Biochemist: The target is a metal-binding protein from Acetobacteraceae: MPASVTHSASPPTSPPAAAEGPVLHVCTTCRRGGPAMENPPGAQLLDRLQTVLDASPQPITLRPVACLAACDRGCTAAIAMPNRWTWLLGHLGPEKAEDLLAYAKLYAASAKGTVMPSRRPASLSDMILGRVPAAKQEPS

The starting nanobody, numbered sequentially, is: QVQLVESGGGLVQPGRSLRLSCAASGYPIRYLAMAWYRQAPGKQRELVASIKTDGTANYADSVKGRFTISRDNGKNTVYLQMNSLKPEDTAVYYCNVEHTEYWGQGTQVTVSS

In silico complex, binder last:
């Protein structure tokens, strides 16, 4: 079944109920190896991701972050979901936002969060910088 | 971490106006697309208006021509000017950074004679 999102009638007093899709951490300060600028490429990537999601909604939570410790390999992002590998992604830019969201769908559909290189969008062929195994989840 | 605090809600008669404010802290909103949502009792939360980083605004059909979203990046604040209020506009109004987990606590708007 498609994922659905239900918001309660009460004001949120804590983070919203767990999203059904991955969390995509986006480094917003990334300069992509370029000069300092007021609207850096990482912030542009976040803006483009928001725009694409407005036009083509999918289950995903964006999380702006100041640094992922890989700025020279930028723009950088990280994708995570419960019980799946977390991937550190680089060589991104605002022009790759649609392909990044397409990859995020494939990531979420994979039980372990692994996507064969041949199934990824071609523009993202060099994005993988590393991965970390899924954090242990407490039994419910 | 982005914190959002809404203000400006209240009880007003139909046909009157209110201006809501959403004060952000922890990150410059100039880099963020921002939105106002509302939720009436027993209904799902719905988008009211959004504003992109370049100032482009979008509105739900039910509020077009009556509501105006704006941003003041210097004050790190987003506004919703609500004119010609109707009883159907009664709801809790929430500020949100689009497609993120960052929401305000909400401000109640009640339009009643």
């Amino acid at each position: 079944m498609p994922a659905s999102v239900t918001h309660s009638a009460s004001p949120p007093t804590s983070p919203p109920a767990a999203a059904e899709g991955p969390v995509l951490h986006v480094c917003t300060t990334c300069r992509r190896g370029g000069p300092a600028m007021e609207n850096p490429p990482g912030a542009q990537l976040l803006d483009r991701l928001q725009t694409v999601l407005d036009a083509s909604p999918q289950p995903i939570t964006l999380r702006p972050v100041a640094c992922l410790a890989a700025c020279d390999r930028g723009c950088t992002a990280a994708i995570a979901m419960p019980n799946r590998w977390t991937w550190l992604l680089g060589h991104l830019g605002p022009e790759k936002a649609e392909d990044l969201l397409a990859y995020a769908k494939l990531y979420a559909a994979s039980a372990k969060g692994t996507v064969m290189p041949s199934r990824r969008p071609a523009s993202l062929s060099d994005m993988i910088l590393g991965r970390v195994p899924a954090a242990k989840q407490e039994p419910s | 971490q982005v914190q959002l605090v809404e203000s400006g809600g209240g009880l007003v008669q139909p046909g009157r106006s209110l201006r809501l404010s959403c004060a952000a802290s922890g990150y410059p909103i100039r880099y963020l697309a921002m939105a106002w949502y509302r939720q009436a009792p027993g209904k799902q939360r719905e988008l009211v208006a959004s504003i992109k980083t370049d100032g482009t605004a979008n509105y739900a059909d039910s509020v077009k021509g009556r509501f105006t979203i704006s941003r003041d990046n210097g004050k790190n604040t987003v506004y919703l000017q609500m004119n010609s209020l109707k009883p159907e506009d009664t709801a809790v109004y929430y500020c949100n950074v689009e497609h993120t987990e960052y929401w305000g606590q909400g401000t109640q708007v009640t339009v009643s004679s």

Every complex here is modeled, so the structures and binding outcomes are predictions rather than measurements.

What does the replacement T100P in the binder's CDR3 do?

Structural biologist: Predicted binding is reduced. The threonine rests against target L62, and with proline the model finds no reliable binding pose. Neighboring binder H99 hydrogen-bonds to L62 backbone to backbone, and proline's rigid ring may distort that arrangement.

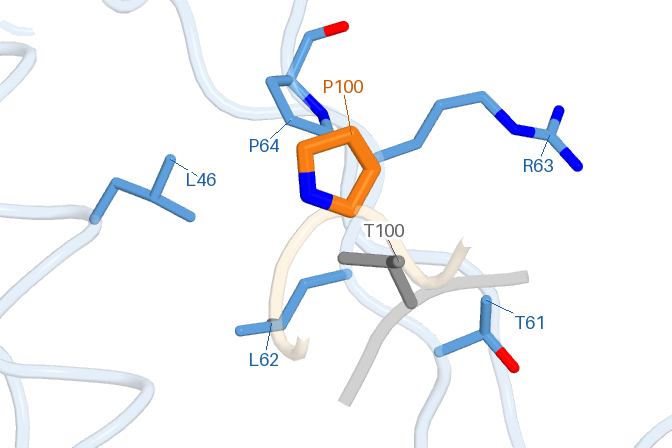
T100P overlaid on the earlier pose near target L62 and P64, with the old side chain gray, the new one orange and target residues blue. Dashes in these pictures mark polar contacts in a single prediction; some don't hold up in repeat predictions, and the text doesn't count them.

Biochemist: What about A33G in CDR1?

Structural biologist: It improves predicted binding. Alanine touches target Q50 and hydrogen-bonds to it through the backbone; glycine keeps only the bond. The pose shifts, and binder Y27 gains contact with target V65 and A66, including a hydrogen bond to the V65 backbone. Losing the methyl group may let the binder settle more closely. This design becomes the incumbent.

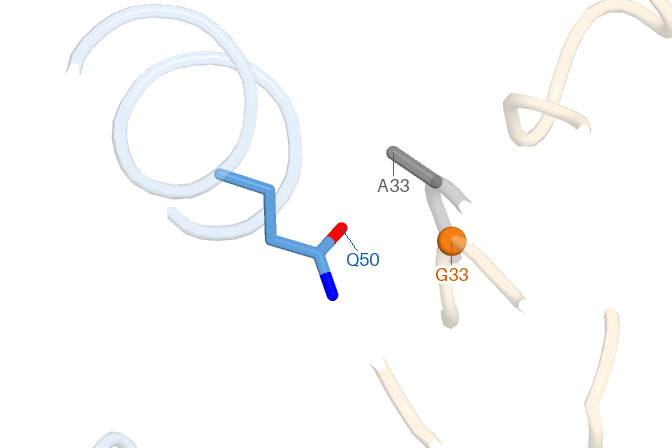
A33G beside target Q50.

Biochemist: How does T100L compare with that incumbent?

Structural biologist: Predicted binding is sharply reduced. Leucine might seem a natural partner for target L62, but the threonine's contact gives way to no dependable pose at all. The larger side chain may not fit.

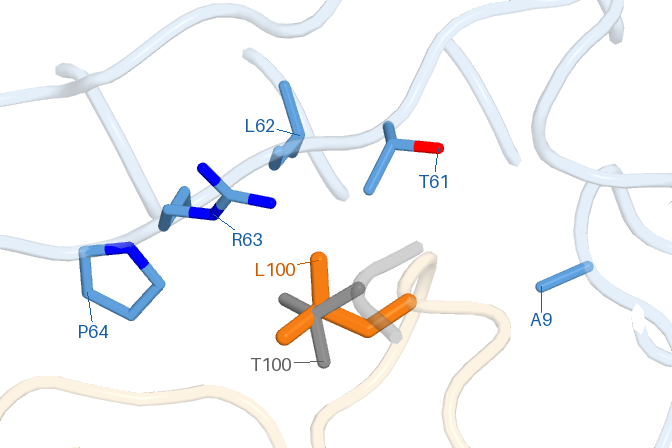
T100L overlaid on the earlier pose near target T61, L62 and P64.

Biochemist: And E98Y, in CDR3?

Structural biologist: That leaves predicted binding essentially unchanged. The glutamate lies against target Q50, with its negative charge close to target D54. Tyrosine keeps the Q50 contact and backbone hydrogen bond, and both touches and hydrogen-bonds to D54. Binder T53 also gains a backbone hydrogen bond to target D47. These contacts look favorable and do not explain the lack of gain. The incumbent stays.

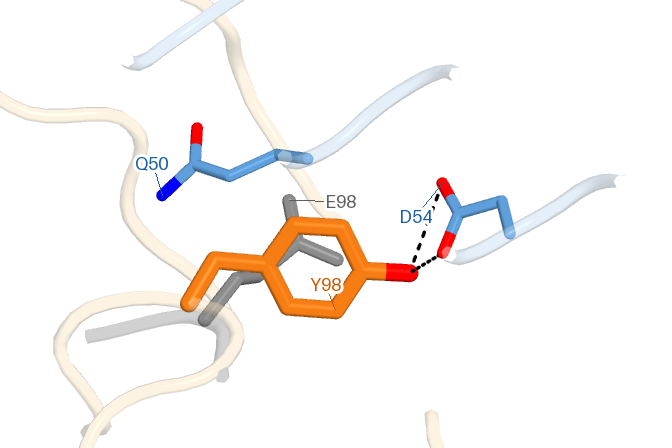
E98Y with target Q50 and D54.

Biochemist: What happens with D54R in the binder's own CDR2?

Structural biologist: Predicted binding is improved. The aspartate has no persistent target contact, and arginine only grazes target N39, so direct contacts explain little. Trading negative for positive charge may suit a surface that carries target E38 and D47. R54 is carried forward alongside G33.

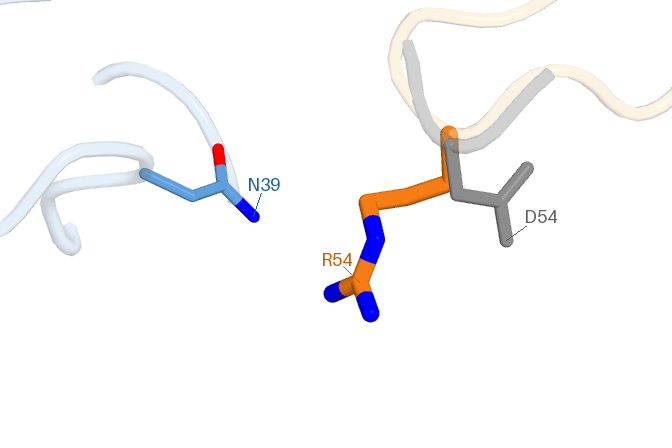
The binder's D54R near target N39.

Biochemist: What does Y102S do in CDR3?

Structural biologist: It greatly reduces predicted binding. In the incumbent, the tyrosine only brushes target R63 and P64, yet with serine the model cannot place the binder reliably. Such light contact hardly accounts for the loss; the ring may instead support the shape of CDR3.

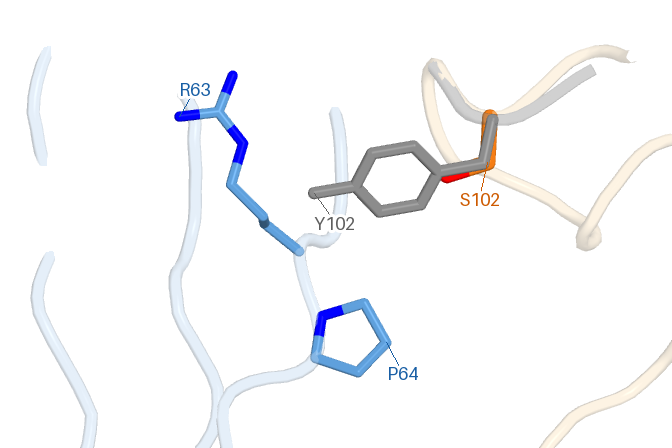
Y102S near target R63 and P64.

Biochemist: How does the replacement T100D fare?

Structural biologist: Predicted binding is much reduced, and no convincing pose emerges. Aspartate is close to threonine in size, but would bring a charge to the contact with hydrophobic target L62. Taken with proline and leucine, this suggests that both shape and chemistry matter here.

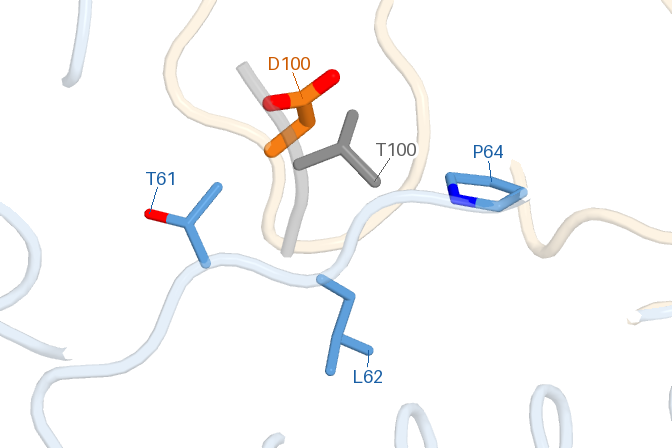
T100D overlaid on the earlier pose near target T61, L62 and P64.

Biochemist: And Y31E, in CDR1?

Structural biologist: With glutamate, predicted binding is reduced. Tyrosine spreads across target T28, T29, P40 and A43. Glutamate still touches T28 and A43 and hydrogen-bonds to T28, but loses T29 and P40. Binder T53 gains a backbone hydrogen bond to target D47. The new bonds apparently cannot make up for a broad ring covering an uncharged patch, so tyrosine stays.

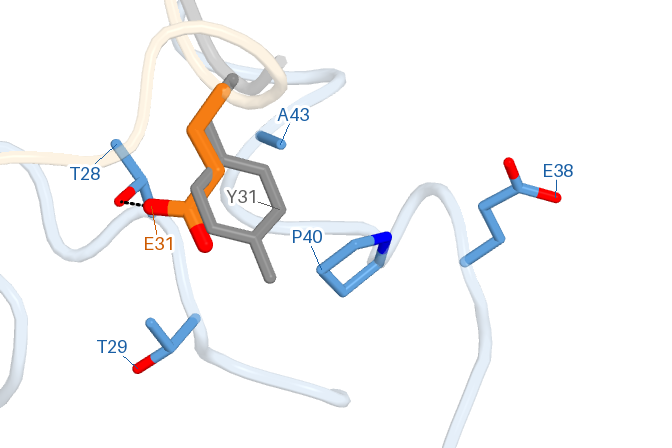
Y31E among target T28, T29, E38, P40 and A43.

Biochemist: What comes of G33S?

Structural biologist: A large reduction in predicted binding. Glycine hydrogen-bonds to target Q50 through its backbone, whereas the serine design has no trustworthy pose. Since alanine also ranks below glycine, there is probably little room for a side chain, even one that could form a hydrogen bond.

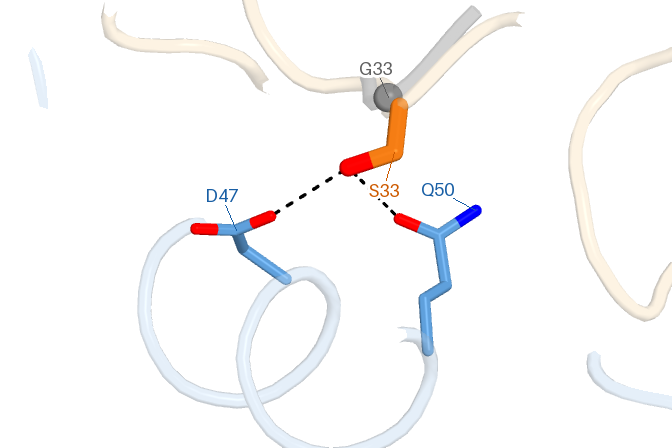
G33S near target D47 and Q50.

Biochemist: What about E98K?

Structural biologist: Predicted binding is greatly improved. Lysine preserves the contact and backbone hydrogen bond with target Q50, and turns the like-charge pairing with target D54 into a salt bridge. The pose shifts: binder K52 gives up its own salt bridge to D54 and hydrogen-bonds to target T51, while binder T53 loses its bond to target D47. Binder R45 and E101 now touch target P15 and T61, respectively.

Tyrosine also removes the negative charge but brings no gain, so the positive charge is probably what helps. The incumbent now carries G33, R54 and K98.

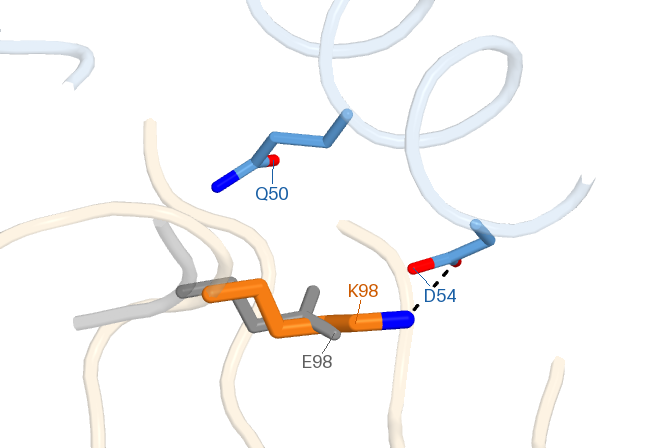
E98K with target Q50 and D54.

Biochemist: How does T100M do in that background?

Structural biologist: It reduces predicted binding substantially. Threonine touches target L62, while methionine reaches L46 and P64 as well. But the pose moves, and although binder T53 regains its hydrogen bond to target D47, binder Y27 loses its contacts with target V65 and A66, including the bond to the V65 backbone. Extra contact at one position seems to come at the expense of the fit elsewhere.

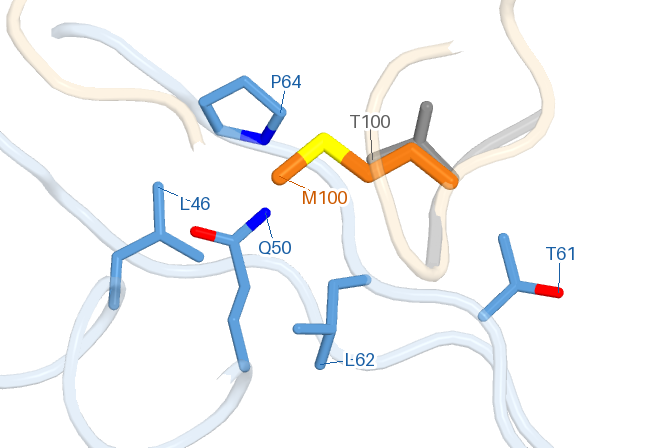
T100M among target L46, Q50, L62 and P64.

Biochemist: And K52R, in CDR2?

Structural biologist: This replacement improves predicted binding. Lysine touches and hydrogen-bonds to target T51; arginine instead forms a salt bridge with target D47. The charge is the same, but the longer side chain and its broad guanidinium group probably reach the carboxylate more easily. R52 joins the incumbent.

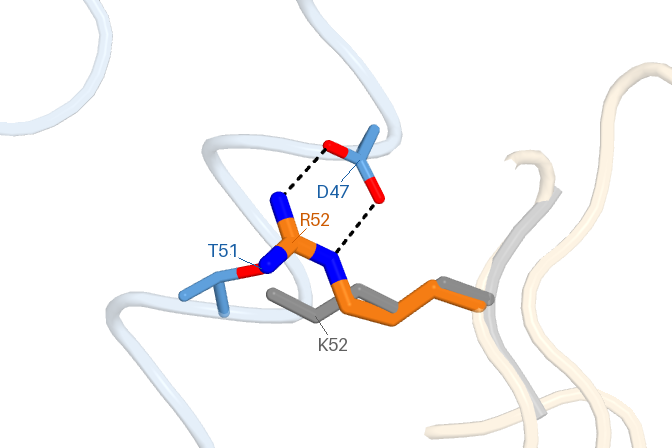
K52R with target D47 and T51.

Biochemist: What is the effect of Y27F in CDR1?

Structural biologist: Predicted binding is about the same. Tyrosine lies against target P64, V65 and A66, and hydrogen-bonds to T28 and the backbone of V65 and A66. Phenylalanine loses those bonds but stays in contact with the same residues, while binder H99 gains contact with target D54. The ring therefore seems to matter more than its hydroxyl. The incumbent keeps tyrosine.

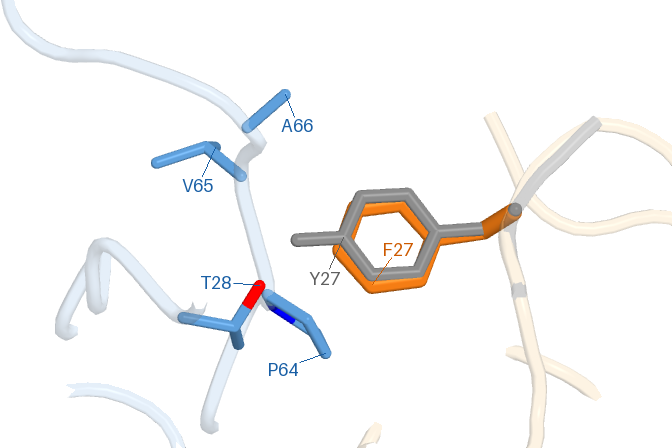
Y27F against target T28, P64, V65 and A66.

Biochemist: What does E101R do in CDR3?

Structural biologist: Predicted binding is strongly reduced. Glutamate touches target T61 and forms a salt bridge with target R63. Arginine pairs with target E20 instead and makes a backbone hydrogen bond to T61, in a shifted pose. Binder Y27 gains contact with R63 but loses its hold on target T28 and V65; binder Y31 picks up target P64 and a backbone hydrogen bond to Q50. The glutamate's pairing with R63 probably helps keep the binder aligned, and the new salt bridge is no substitute.

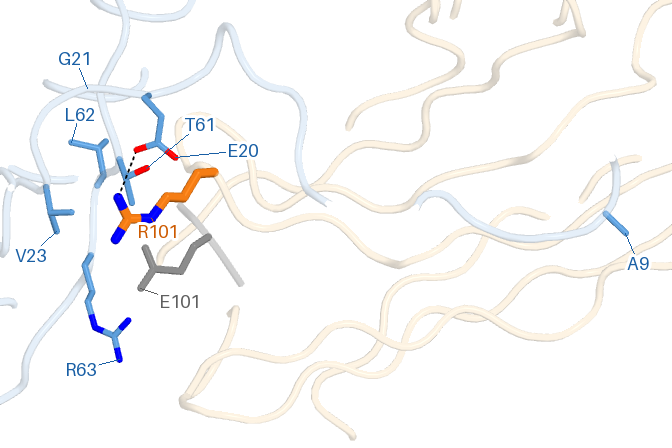
E101R near target E20, T61 and R63.

Biochemist: And the replacement G33D?

Structural biologist: Here predicted binding is heavily reduced. Glycine's backbone bond to target Q50 gives way to a complex the model cannot settle. Aspartate adds bulk where even alanine and serine appear unwelcome, and its charge may also be repelled by nearby target D47.

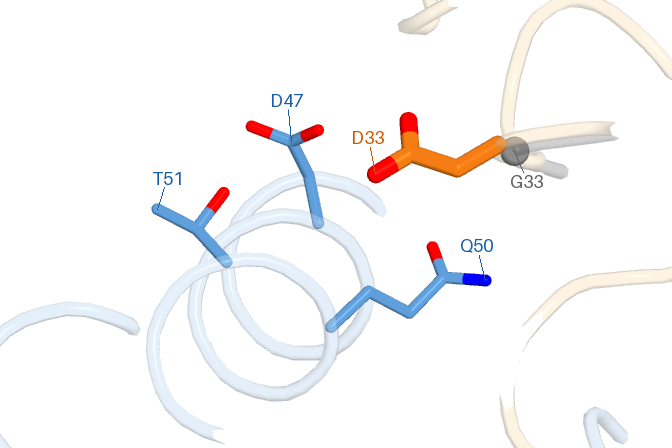
G33D near target D47, Q50 and T51.

Biochemist: Which design is best overall?

Structural biologist: The one combining A33G, K52R, D54R and E98K. Its predicted binding is greatly improved over the start, and its interface is modeled with confidence. Its sequence is: QVQLVESGGGLVQPGRSLRLSCAASGYPIRYLGMAWYRQAPGKQRELVASIRTRGTANYADSVKGRFTISRDNGKNTVYLQMNSLKPEDTAVYYCNVKHTEYWGQGTQVTVSS

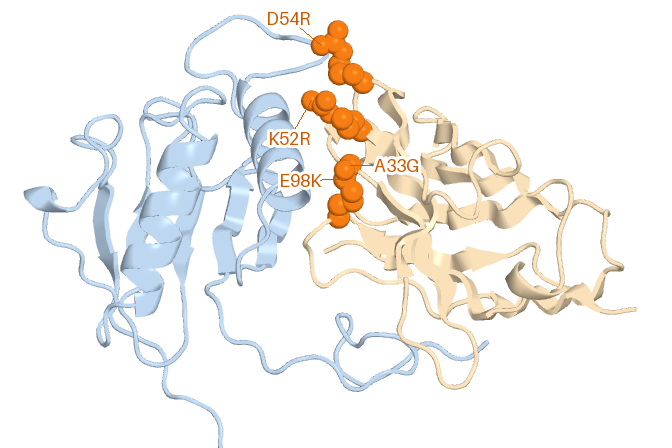
The final complex, with the target pale blue, the binder pale orange and the side chains that differ from the start as orange spheres.

Biochemist: So what does this target want from a binder?

Structural biologist: The predictions favor positive side chains facing the acidic residues of the target's helix: binder K98 for target D54, and binder R52 for target D47. Arginine also beats aspartate at binder position 54, with little direct contact. Charge has to match locally, however, since target R63 is better served by glutamate at binder position 101.

Close approach also appears important. Glycine is preferred at binder position 33, where the backbone meets target Q50, and threonine at 100, against target L62. Between the helix and strand, binder H99 touches target Q50, L53 and L62, and hydrogen-bonds to D54 and the L62 backbone, though no replacement tests its importance.

Aromatic rings cover the uncharged patches: tyrosine or phenylalanine at binder position 27 against target P64 to A66, and tyrosine at 31 over target T28, T29, P40 and A43. Binder Y102 is worth keeping despite its sparse contacts.

The predictions argue against adding a side chain at binder position 33, putting proline, a charge or extra bulk at 100, trading the rings at 31 or 102 for smaller polar residues, and reversing the charge at 101.